# An antibody Fv against a Nocardioides DUF2958 protein

The target is a DUF2958 domain-containing protein from unclassified Nocardioides.

Target sequence: MNADDLRGHDFYPSEDVLDTIPRLYATEDTSLWEKTVHLHYFVGACDWYIAELGEDRRIAFGYVNMGDPQNAEWGYIDLVELRQIVVDTRHGFSVVVERDLHWTPTVFGDVNDRRVR

Starting Fv, with heavy chain (HC) and light chain (LC) each numbered sequentially: VH: EVQLQESGPSLVKPSQTLSLTCSVTGDKIYINEWSWIRKFPGNKLEYMGYINVGGNTFYHPSLKSRISITRDTSKNQHYLQLSSVTTEDTATYYCANGFKFYWGEGTLVTVSA VL: DIVLTQSPATLSVTPGDSVSLSCRASQSIHRDLHWYQQKSHESPRLLIKYATILKSGIPSRFSGSGSGTDFTLSINSVETEDFGMYFCQQPYSRPYTFGGGTKLEIK

Backbone model:
């Protein structure tokens, strides 16, 4: 059973939503704290906050926290690879990266305020 | 592990072009943004500029007429050229990655007649 | 250009002392401020990113605070390996700039 079978929802939002997301480098003149986060993906304590998306819908730019805020960084994210991640837990079941289905576009600085970093 | 290494001449004569190479090695193959930063005698740091993933460059305004940052993504290398150097360009030059905070070891370039 | 003003220029302390280093920006840069340490003949080492976030592997005696225009790097109980230069750097607005540095030296 692959990650899409386990997820139970579409990894990508609709094309209408995808078309609203700035292309790579389109927000280069906006400070990181002022960028708008258009998508949120998560699994366990890991979070991916997407601010820009390439035309091929594969490479994104965003903020990644792999469960340790000290190692959290802005950077480029391969969404195709993210879509395929399956994490086998020590309890015998598997989890996958999920799209936050209730996410609304949010300025990154406001995301940090709502989460204890 | 990711490593950055500057290479190029340590001595350059005034009016010549300073040319440096940054070679990136490590387990992570990368599309990234690459910066050049220099440290003058007296511990003053200057962010010279960078090249982004799309190949667009941004330069410090004081250097704009003399600086060129380029890349060869197939070799995982980035390059600095600084034309018409003077003794005031004597500095330690670093390549760096701004989002992952990796720095090269730095290379001292002396501009002297 | 955003000017980062660090003070003091030199700070002489005995190991075990606790110290604070100041960085002031000429305009608000929100939390977009990094702190670096640089020892003689070494590359800069990131200590604190985005004003307050301790980089992985950096000792917990280092901490950062502030937002807007006033930022502080604190070292609780200075150790002998902490002596060297400290720089703040803003990635908020081009051209990106560094502060003039604070030299931490043994008294």
């Amino acid at each position: 059973m692959n990650a899409d079978d386990l997820r139970g929802h579409d990894f990508y939002p609709s094309e209408d939503v995808l078309d609203t997301i700035p292309r790579l480098y389109a927000t280069e003149d906006t400070s990181l704290w002022e960028k708008t986060v258009h998508l949120h993906y998560f699994v366990g304590a890991c979070d991916w906050y997407i601010a820009e998306l390439g035309e091929d819908r594969r490479i994104a730019f965003g903020y990644v926290n792999m469960g340790d805020p000290q190692n959290a960084e802005w950077g480029y994210i391969d969404l195709v690879e993210l879509r395929q991640i399956v994490v086998d837990t020590r309890h015998g079941f598997s989890v996958v990266v999920e799209r936050d289905l209730h996410w609304t576009p949010t300025v990154f600085g406001d995301v940090n305020d709502r989460r204890v970093r | 592990e990711v490593q950055l290494q500057e290479s190029g001449p340590s001595l350059v004569k005034p009016s010549q072009t300073l040319s440096l190479t940054c070679s990136v090695t490590g387990d992570k193959i990368y599309i990234n943004e690459w910066s050049w930063i220099r440290k003058f005698p007296g511990n003053k740091l200057e962010y010279m500029g960078y090249i982004n993933v799309g190949g667009n460059t941004f330069y410090h305004p004081s250097l704009k007429s003399r600086i060129s940052i380029t890349r060869d993504t197939s070799k995982n290398q980035h390059y600095l050229q600084l034309s018409s150097v003077t003794t005031e360009d004597t500095a330690t030059y670093y390549c760096a990655n701004g989002f992952k905070f990796y720095w090269g070891e730095g290379t001292l370039v002396t501009v002297s007649a | 250009d955003i000017v980062l003003t660090q003070s003091p220029a030199t700070l002489s302390v005995t190991p075990g002392d606790s110290v604070s280093l100041s960085c002031r920006a000429s305009q608000s840069i929100h939390r977009d401020l990094h702190w670096y340490q640089q020892k003689s003949h070494e590359s800069p080492r990131l200590l604190i990113k985005y004003a307050t976030i301790l980089k992985s592997g950096i000792p917990s005696r280092f901490s950062g605070s502030g937002s807007g225009t006033d930022f502080t790097l604190s070292i609780n109980s200075v150790e002998t390996e902490d002596f060297g230069m400290y720089f703040c750097q803003q990635p908020y607005s081009r051209p990106y700039t560094f502060g003039g540095g604070t030299k931490l030296e043994i008294k």

Every structure and outcome described here comes from computational prediction, and none has been measured in an assay.

## Around the second loops and HC CDR3

The first step is LC I53V, in CDR2, and the takeaway is that predicted binding holds steady. Valine keeps isoleucine's branched, nonpolar character with one carbon fewer. Neither design settles into a reliable placement on the target, so there are no contacts to compare. The starting design remains the reference, the best design so far, on which each step is built.

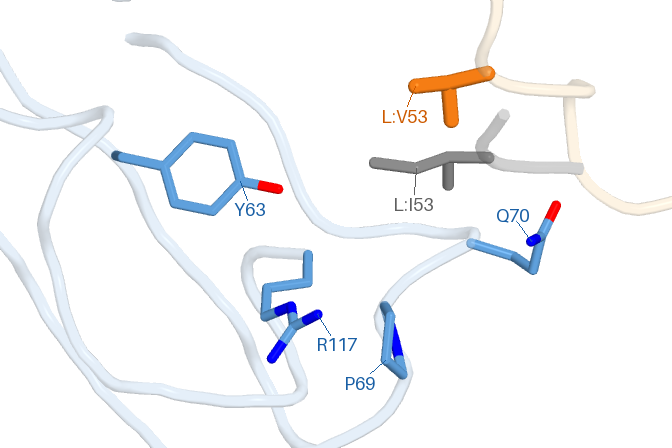
LC I53V near target Y63, P69, Q70 and R117, with the old side chain gray, the new one orange and target residues blue. Here and below, any dashes link polar atoms that lie close in one sampled model; some don't hold up in repeat predictions, and the text doesn't count them.

The outcome of HC K100A, in CDR3, is a predicted loss of binding. Alanine removes a long, positively charged side chain, but with both placements uncertain, the loss cannot be traced to a contact. The lysine stays.

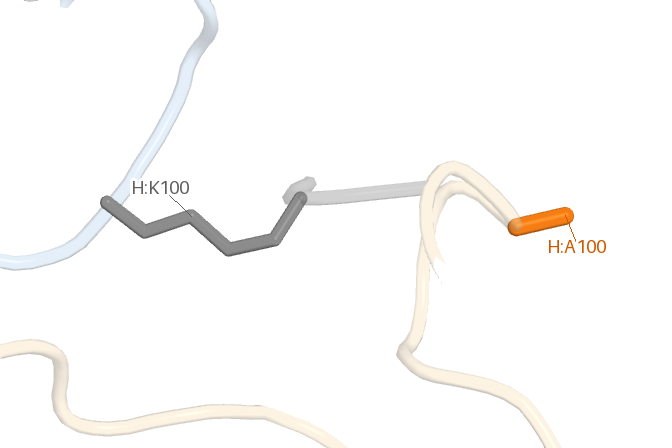
HC K100A, with the old binder laid onto the new pose and no target residue close enough to draw.

LC K49V, in the framework bordering CDR2, appears detrimental to modelled binding. Valine can form neither the salt bridges nor the side-chain hydrogen bonds open to lysine, although the complex is too poorly defined to show which might matter. The reference is unchanged.

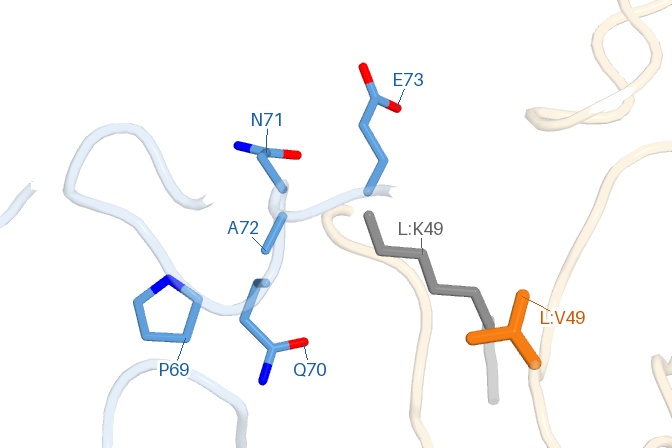
LC K49V beside target residues P69 through E73.

As for LC K55Q, in CDR2, the binder is expected to end up binding worse. Glutamine is polar but neutral, so the lost charge may be responsible, though no dependable structure supports that inference at this stage. LC K55 is retained.

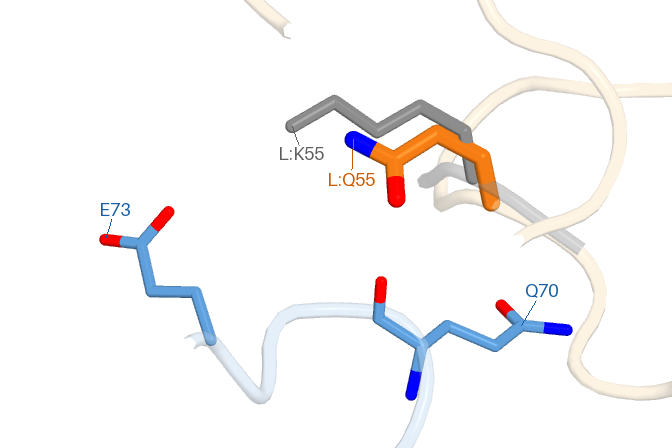
LC K55Q near target Q70 and E73.

Carrying HC N52Q, in CDR2, the binder forms a predicted interaction weaker than that of the reference. The amide is preserved but reaches one methylene farther. The placement is again unresolved, and the substitution is dropped.

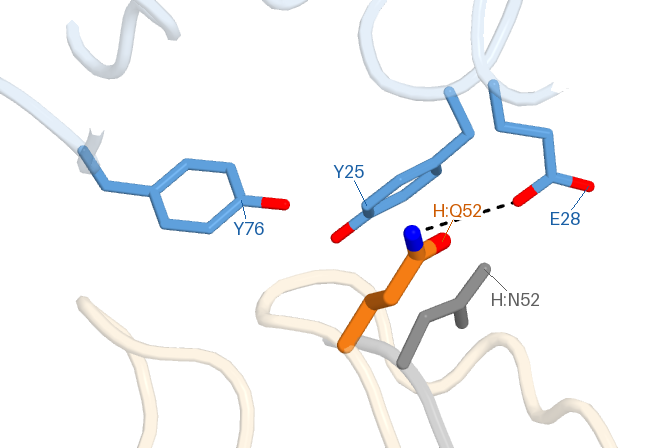
HC N52Q near target Y25, E28 and Y76.

For HC F58S, also in CDR2, the takeaway is that computed binding holds steady. Trading an aromatic ring for a small hydroxyl-bearing side chain leaves the complex as uncertain as before, and the phenylalanine stays.

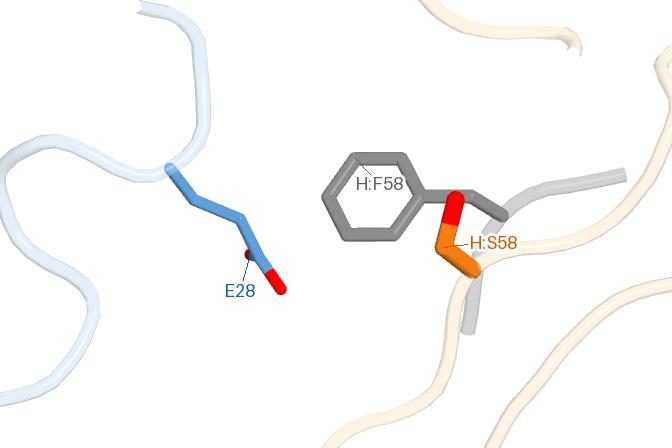
HC F58S near target E28.

The outcome of HC F99N, in CDR3, is a loss of predicted binding. Neither version gives trustworthy contacts, but a small polar amide offers much less hydrophobic surface than the ring it replaces. The starting design is still the reference.

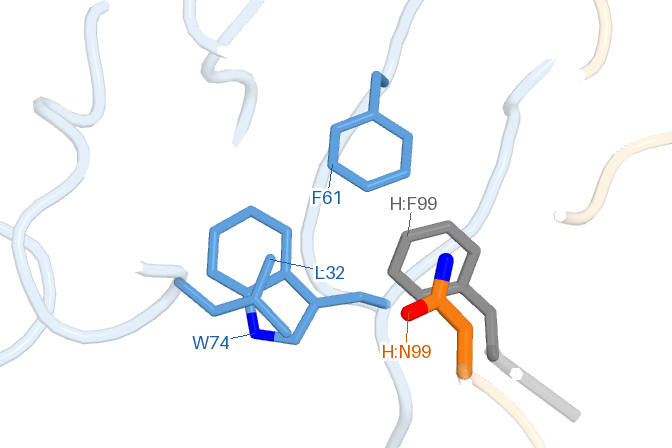
HC F99N near target L32, F61 and W74.

HC F99W appears beneficial to modelled binding. Where phenylalanine gave no reliable placement, tryptophan yields a defined complex, with its indole resting against target L32, F61 and W74. These leucine and aromatic side chains form a hydrophobic patch well suited to a broad ring. The order of preference, tryptophan over phenylalanine over asparagine, suggests that nonpolar area matters here. This design becomes the reference.

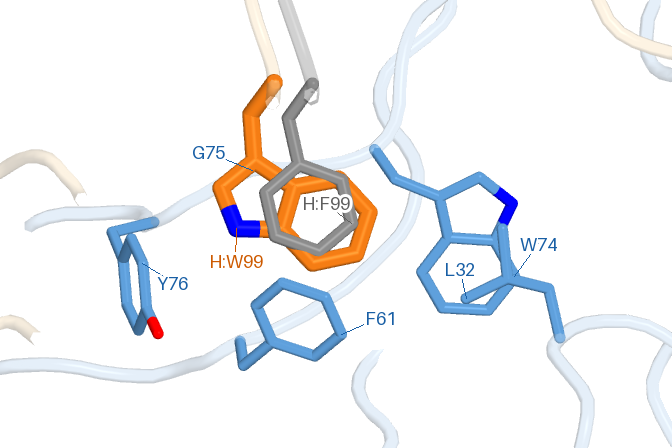
HC F99W among target L32, F61, W74, G75 and Y76.

## LC CDR3 and target S31

As for LC Y92R, the binder is predicted to end up binding better. The tyrosine lies against target S31, whereas the arginine only grazes it, so direct contacts do not explain the gain. A positive charge might suit the acidic target surface nearby, but no salt bridge from LC R92 is seen. The substitution joins HC F99W in the new reference.

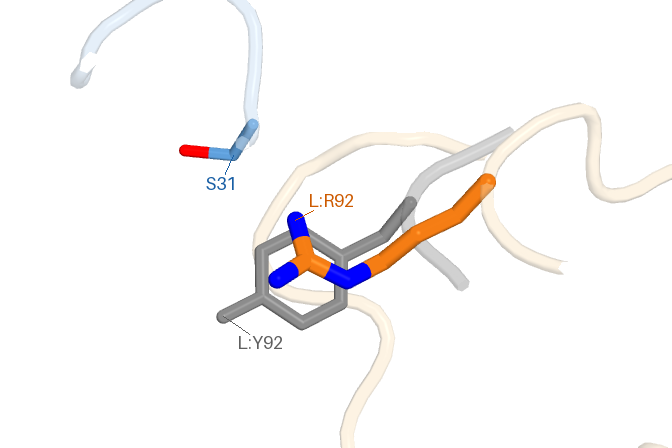
LC Y92R beside target S31.

## Target Y25, Y76 and the loop at N71

Carrying HC E33L, in CDR1, the binder forms a computed interaction far weaker than that of the reference. The glutamate both hydrogen-bonds to target Y76 and lies against it; with leucine, the binder no longer has a reliable placement. Leucine offers similar bulk but cannot accept a hydrogen bond, which points to the carboxylate as the important feature. HC E33 stays.

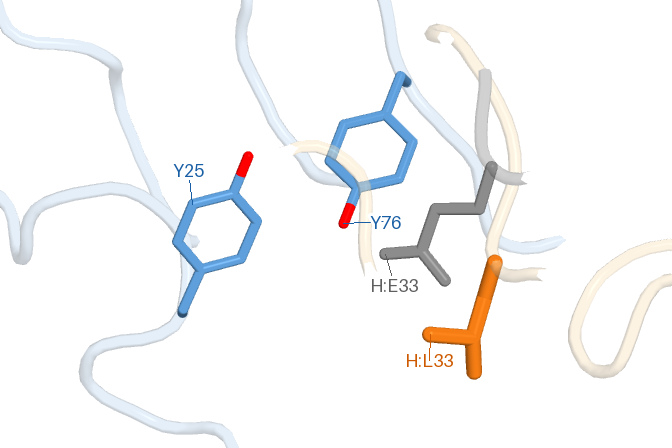
HC E33L beside target Y25 and Y76.

The takeaway for LC S56L, in CDR2, is that predicted binding holds steady. Serine brushes target Q70 and N71, while leucine makes fuller contact with N71. A nonpolar side chain probably gains little from lying against a polar amide, and the serine is kept.

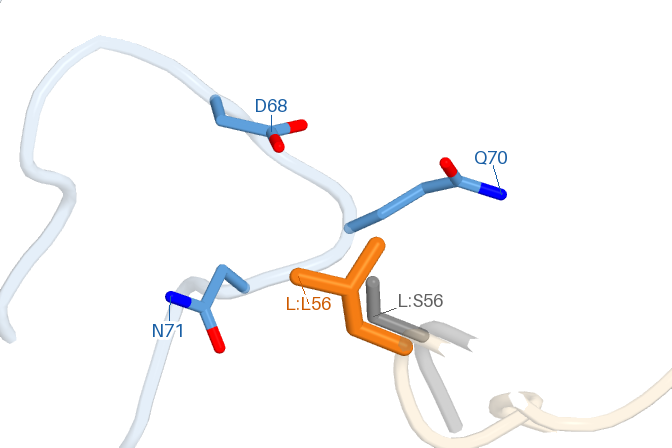
LC S56L near target D68, Q70 and N71.

The outcome of HC N52Q, now made in a reference with a defined interface, is a large predicted loss of binding. Asparagine sits against target Y25, and with glutamine the placement becomes uncertain. Since the longer amide fares worse in both backgrounds, the space beside this tyrosine may be too tight for it. The reference stands.

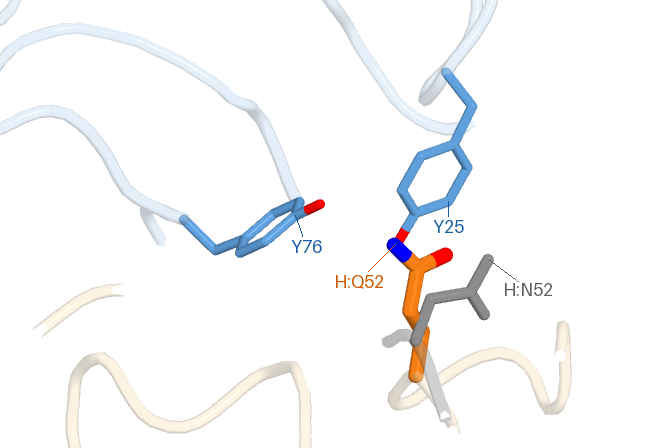
HC N52Q near target Y25 and Y76, with the variant laid onto the earlier design's pose.

HC E33G appears highly detrimental to modelled binding. Glycine removes the side chain that bonds to and rests on target Y76, and the defined complex is lost. It may also loosen the loop, but what it shares with leucine is the missing carboxylate, so the lost polar interaction is the simplest explanation for both results. The glutamate is again retained.

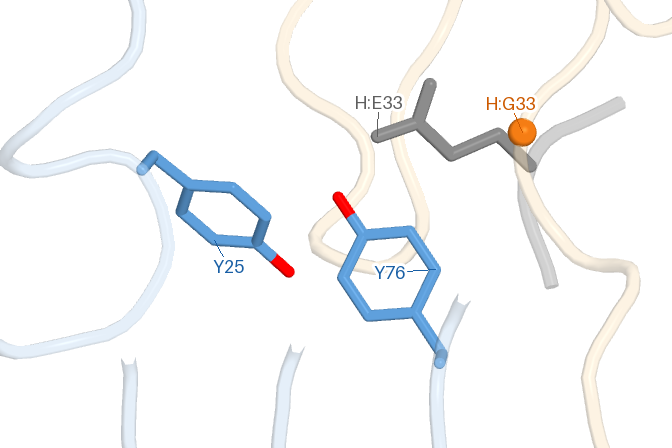
HC E33G beside target Y25 and Y76.

As for HC G54Y, in CDR2, the binder is expected to end up binding far better. Glycine makes only slight contact with target Y25, whereas tyrosine lays its ring against both L24 and Y25, plausibly covering hydrophobic surface that was left open. The rest of the interface adjusts too: HC E33 now presses against target Y25 and HC F101 against target E73, while HC W99 loses contact with target G75. This design becomes the reference.

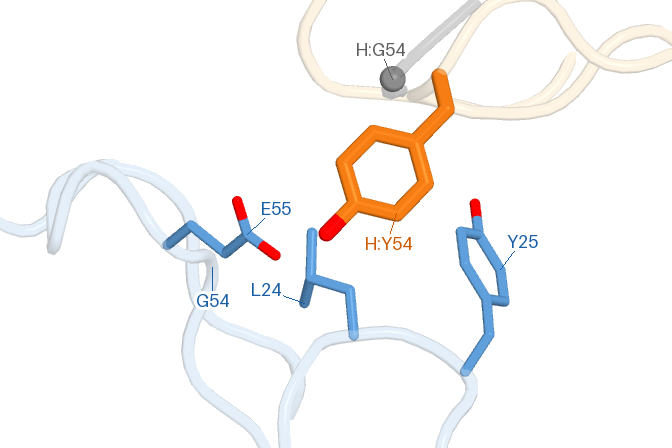
HC G54Y near target L24, Y25, G54 and E55.

## HC CDR3 and LC CDR1

Carrying HC W99F, a return to the starting residue, the binder forms a predicted interaction weaker than that of the reference. Phenylalanine still meets target F61, W74 and Y76, but no longer reaches L32. The salt bridge from HC K28 to target E81 also disappears, as does the contact of HC F101 with target E73. The larger indole seems to span the whole patch and may thereby steady more distant contacts. The tryptophan stays.

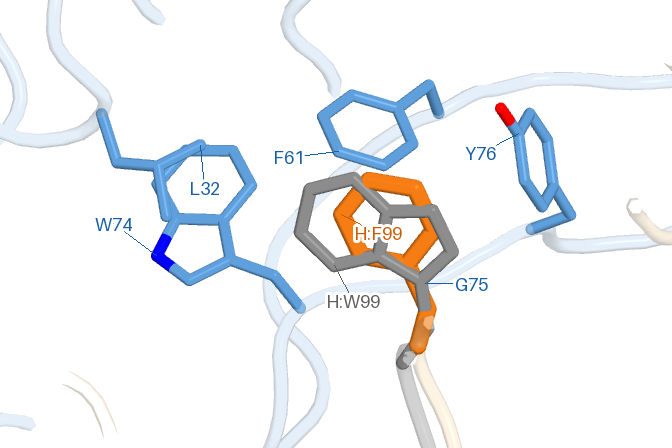
HC W99F among target L32, F61, W74, G75 and Y76.

The outcome of LC H30S, in CDR1, is no real change in computed binding. Neither histidine nor serine keeps a persistent contact with the target, consistent with a position outside the interface. The histidine is kept.

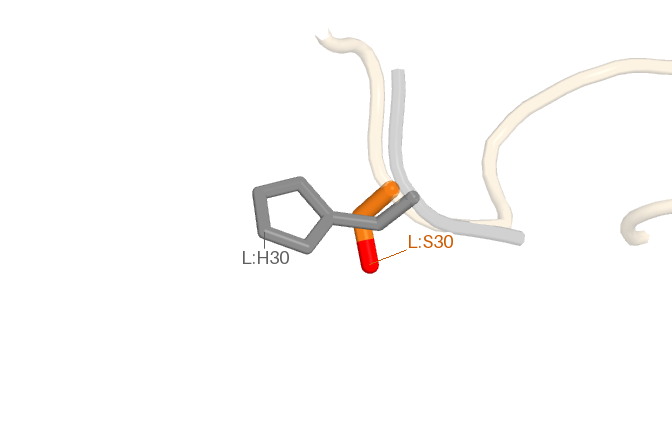
LC H30S, with no target residue close enough to draw.

## What the target asks of a binder

The best design carries HC G54Y + HC F99W + LC Y92R. It has a confidently modelled interface and is predicted to bind far better than the starting Fv.

Final sequence: VH: EVQLQESGPSLVKPSQTLSLTCSVTGDKIYINEWSWIRKFPGNKLEYMGYINVYGNTFYHPSLKSRISITRDTSKNQHYLQLSSVTTEDTATYYCANGWKFYWGEGTLVTVSA VL: DIVLTQSPATLSVTPGDSVSLSCRASQSIHRDLHWYQQKSHESPRLLIKYATILKSGIPSRFSGSGSGTDFTLSINSVETEDFGMYFCQQPRSRPYTFGGGTKLEIK

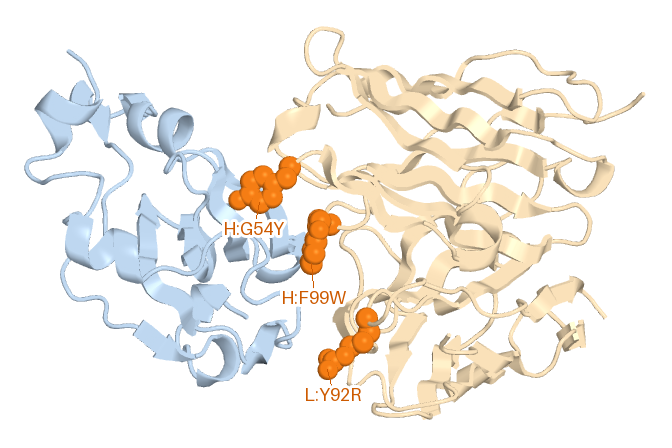
The whole final complex, with the target pale blue, the binder pale orange and side chains that differ from the start as orange spheres.

The predictions favor large aromatic side chains at two sites: tryptophan at HC 99, against target L32, F61, W74 and Y76, and tyrosine at HC 54, against target L24 and Y25. They also favor precise polar residues at the target's pair of tyrosines. HC E33 hydrogen-bonds to both Y25 and Y76 in the final model, and the short amide of HC N52 fits against Y25. Untested neighbors extend this core, with HC I31 against the target strands at I59 and Y76 to D78, and LC Y50 against target L32 and W33.

Around the core, positive side chains meet the target's glutamates. LC K49 and LC K55 both form salt bridges with E73, which may explain why neutral replacements fare worse in the starting design. HC K28 pairs with target E81, and LC R94 with target E28. Arginine at LC 92 and lysine at HC 100 are also preferred, for reasons the contacts leave open.

The substitutions at LC 30 and LC 56 make little predicted difference, as do those at LC 53 and HC 58, although the latter two are tested only without a defined complex. The predictions argue against shrinking the ring at HC 99, removing the carboxylate at HC 33, lengthening the amide at HC 52, or neutralizing the lysines that face target E73.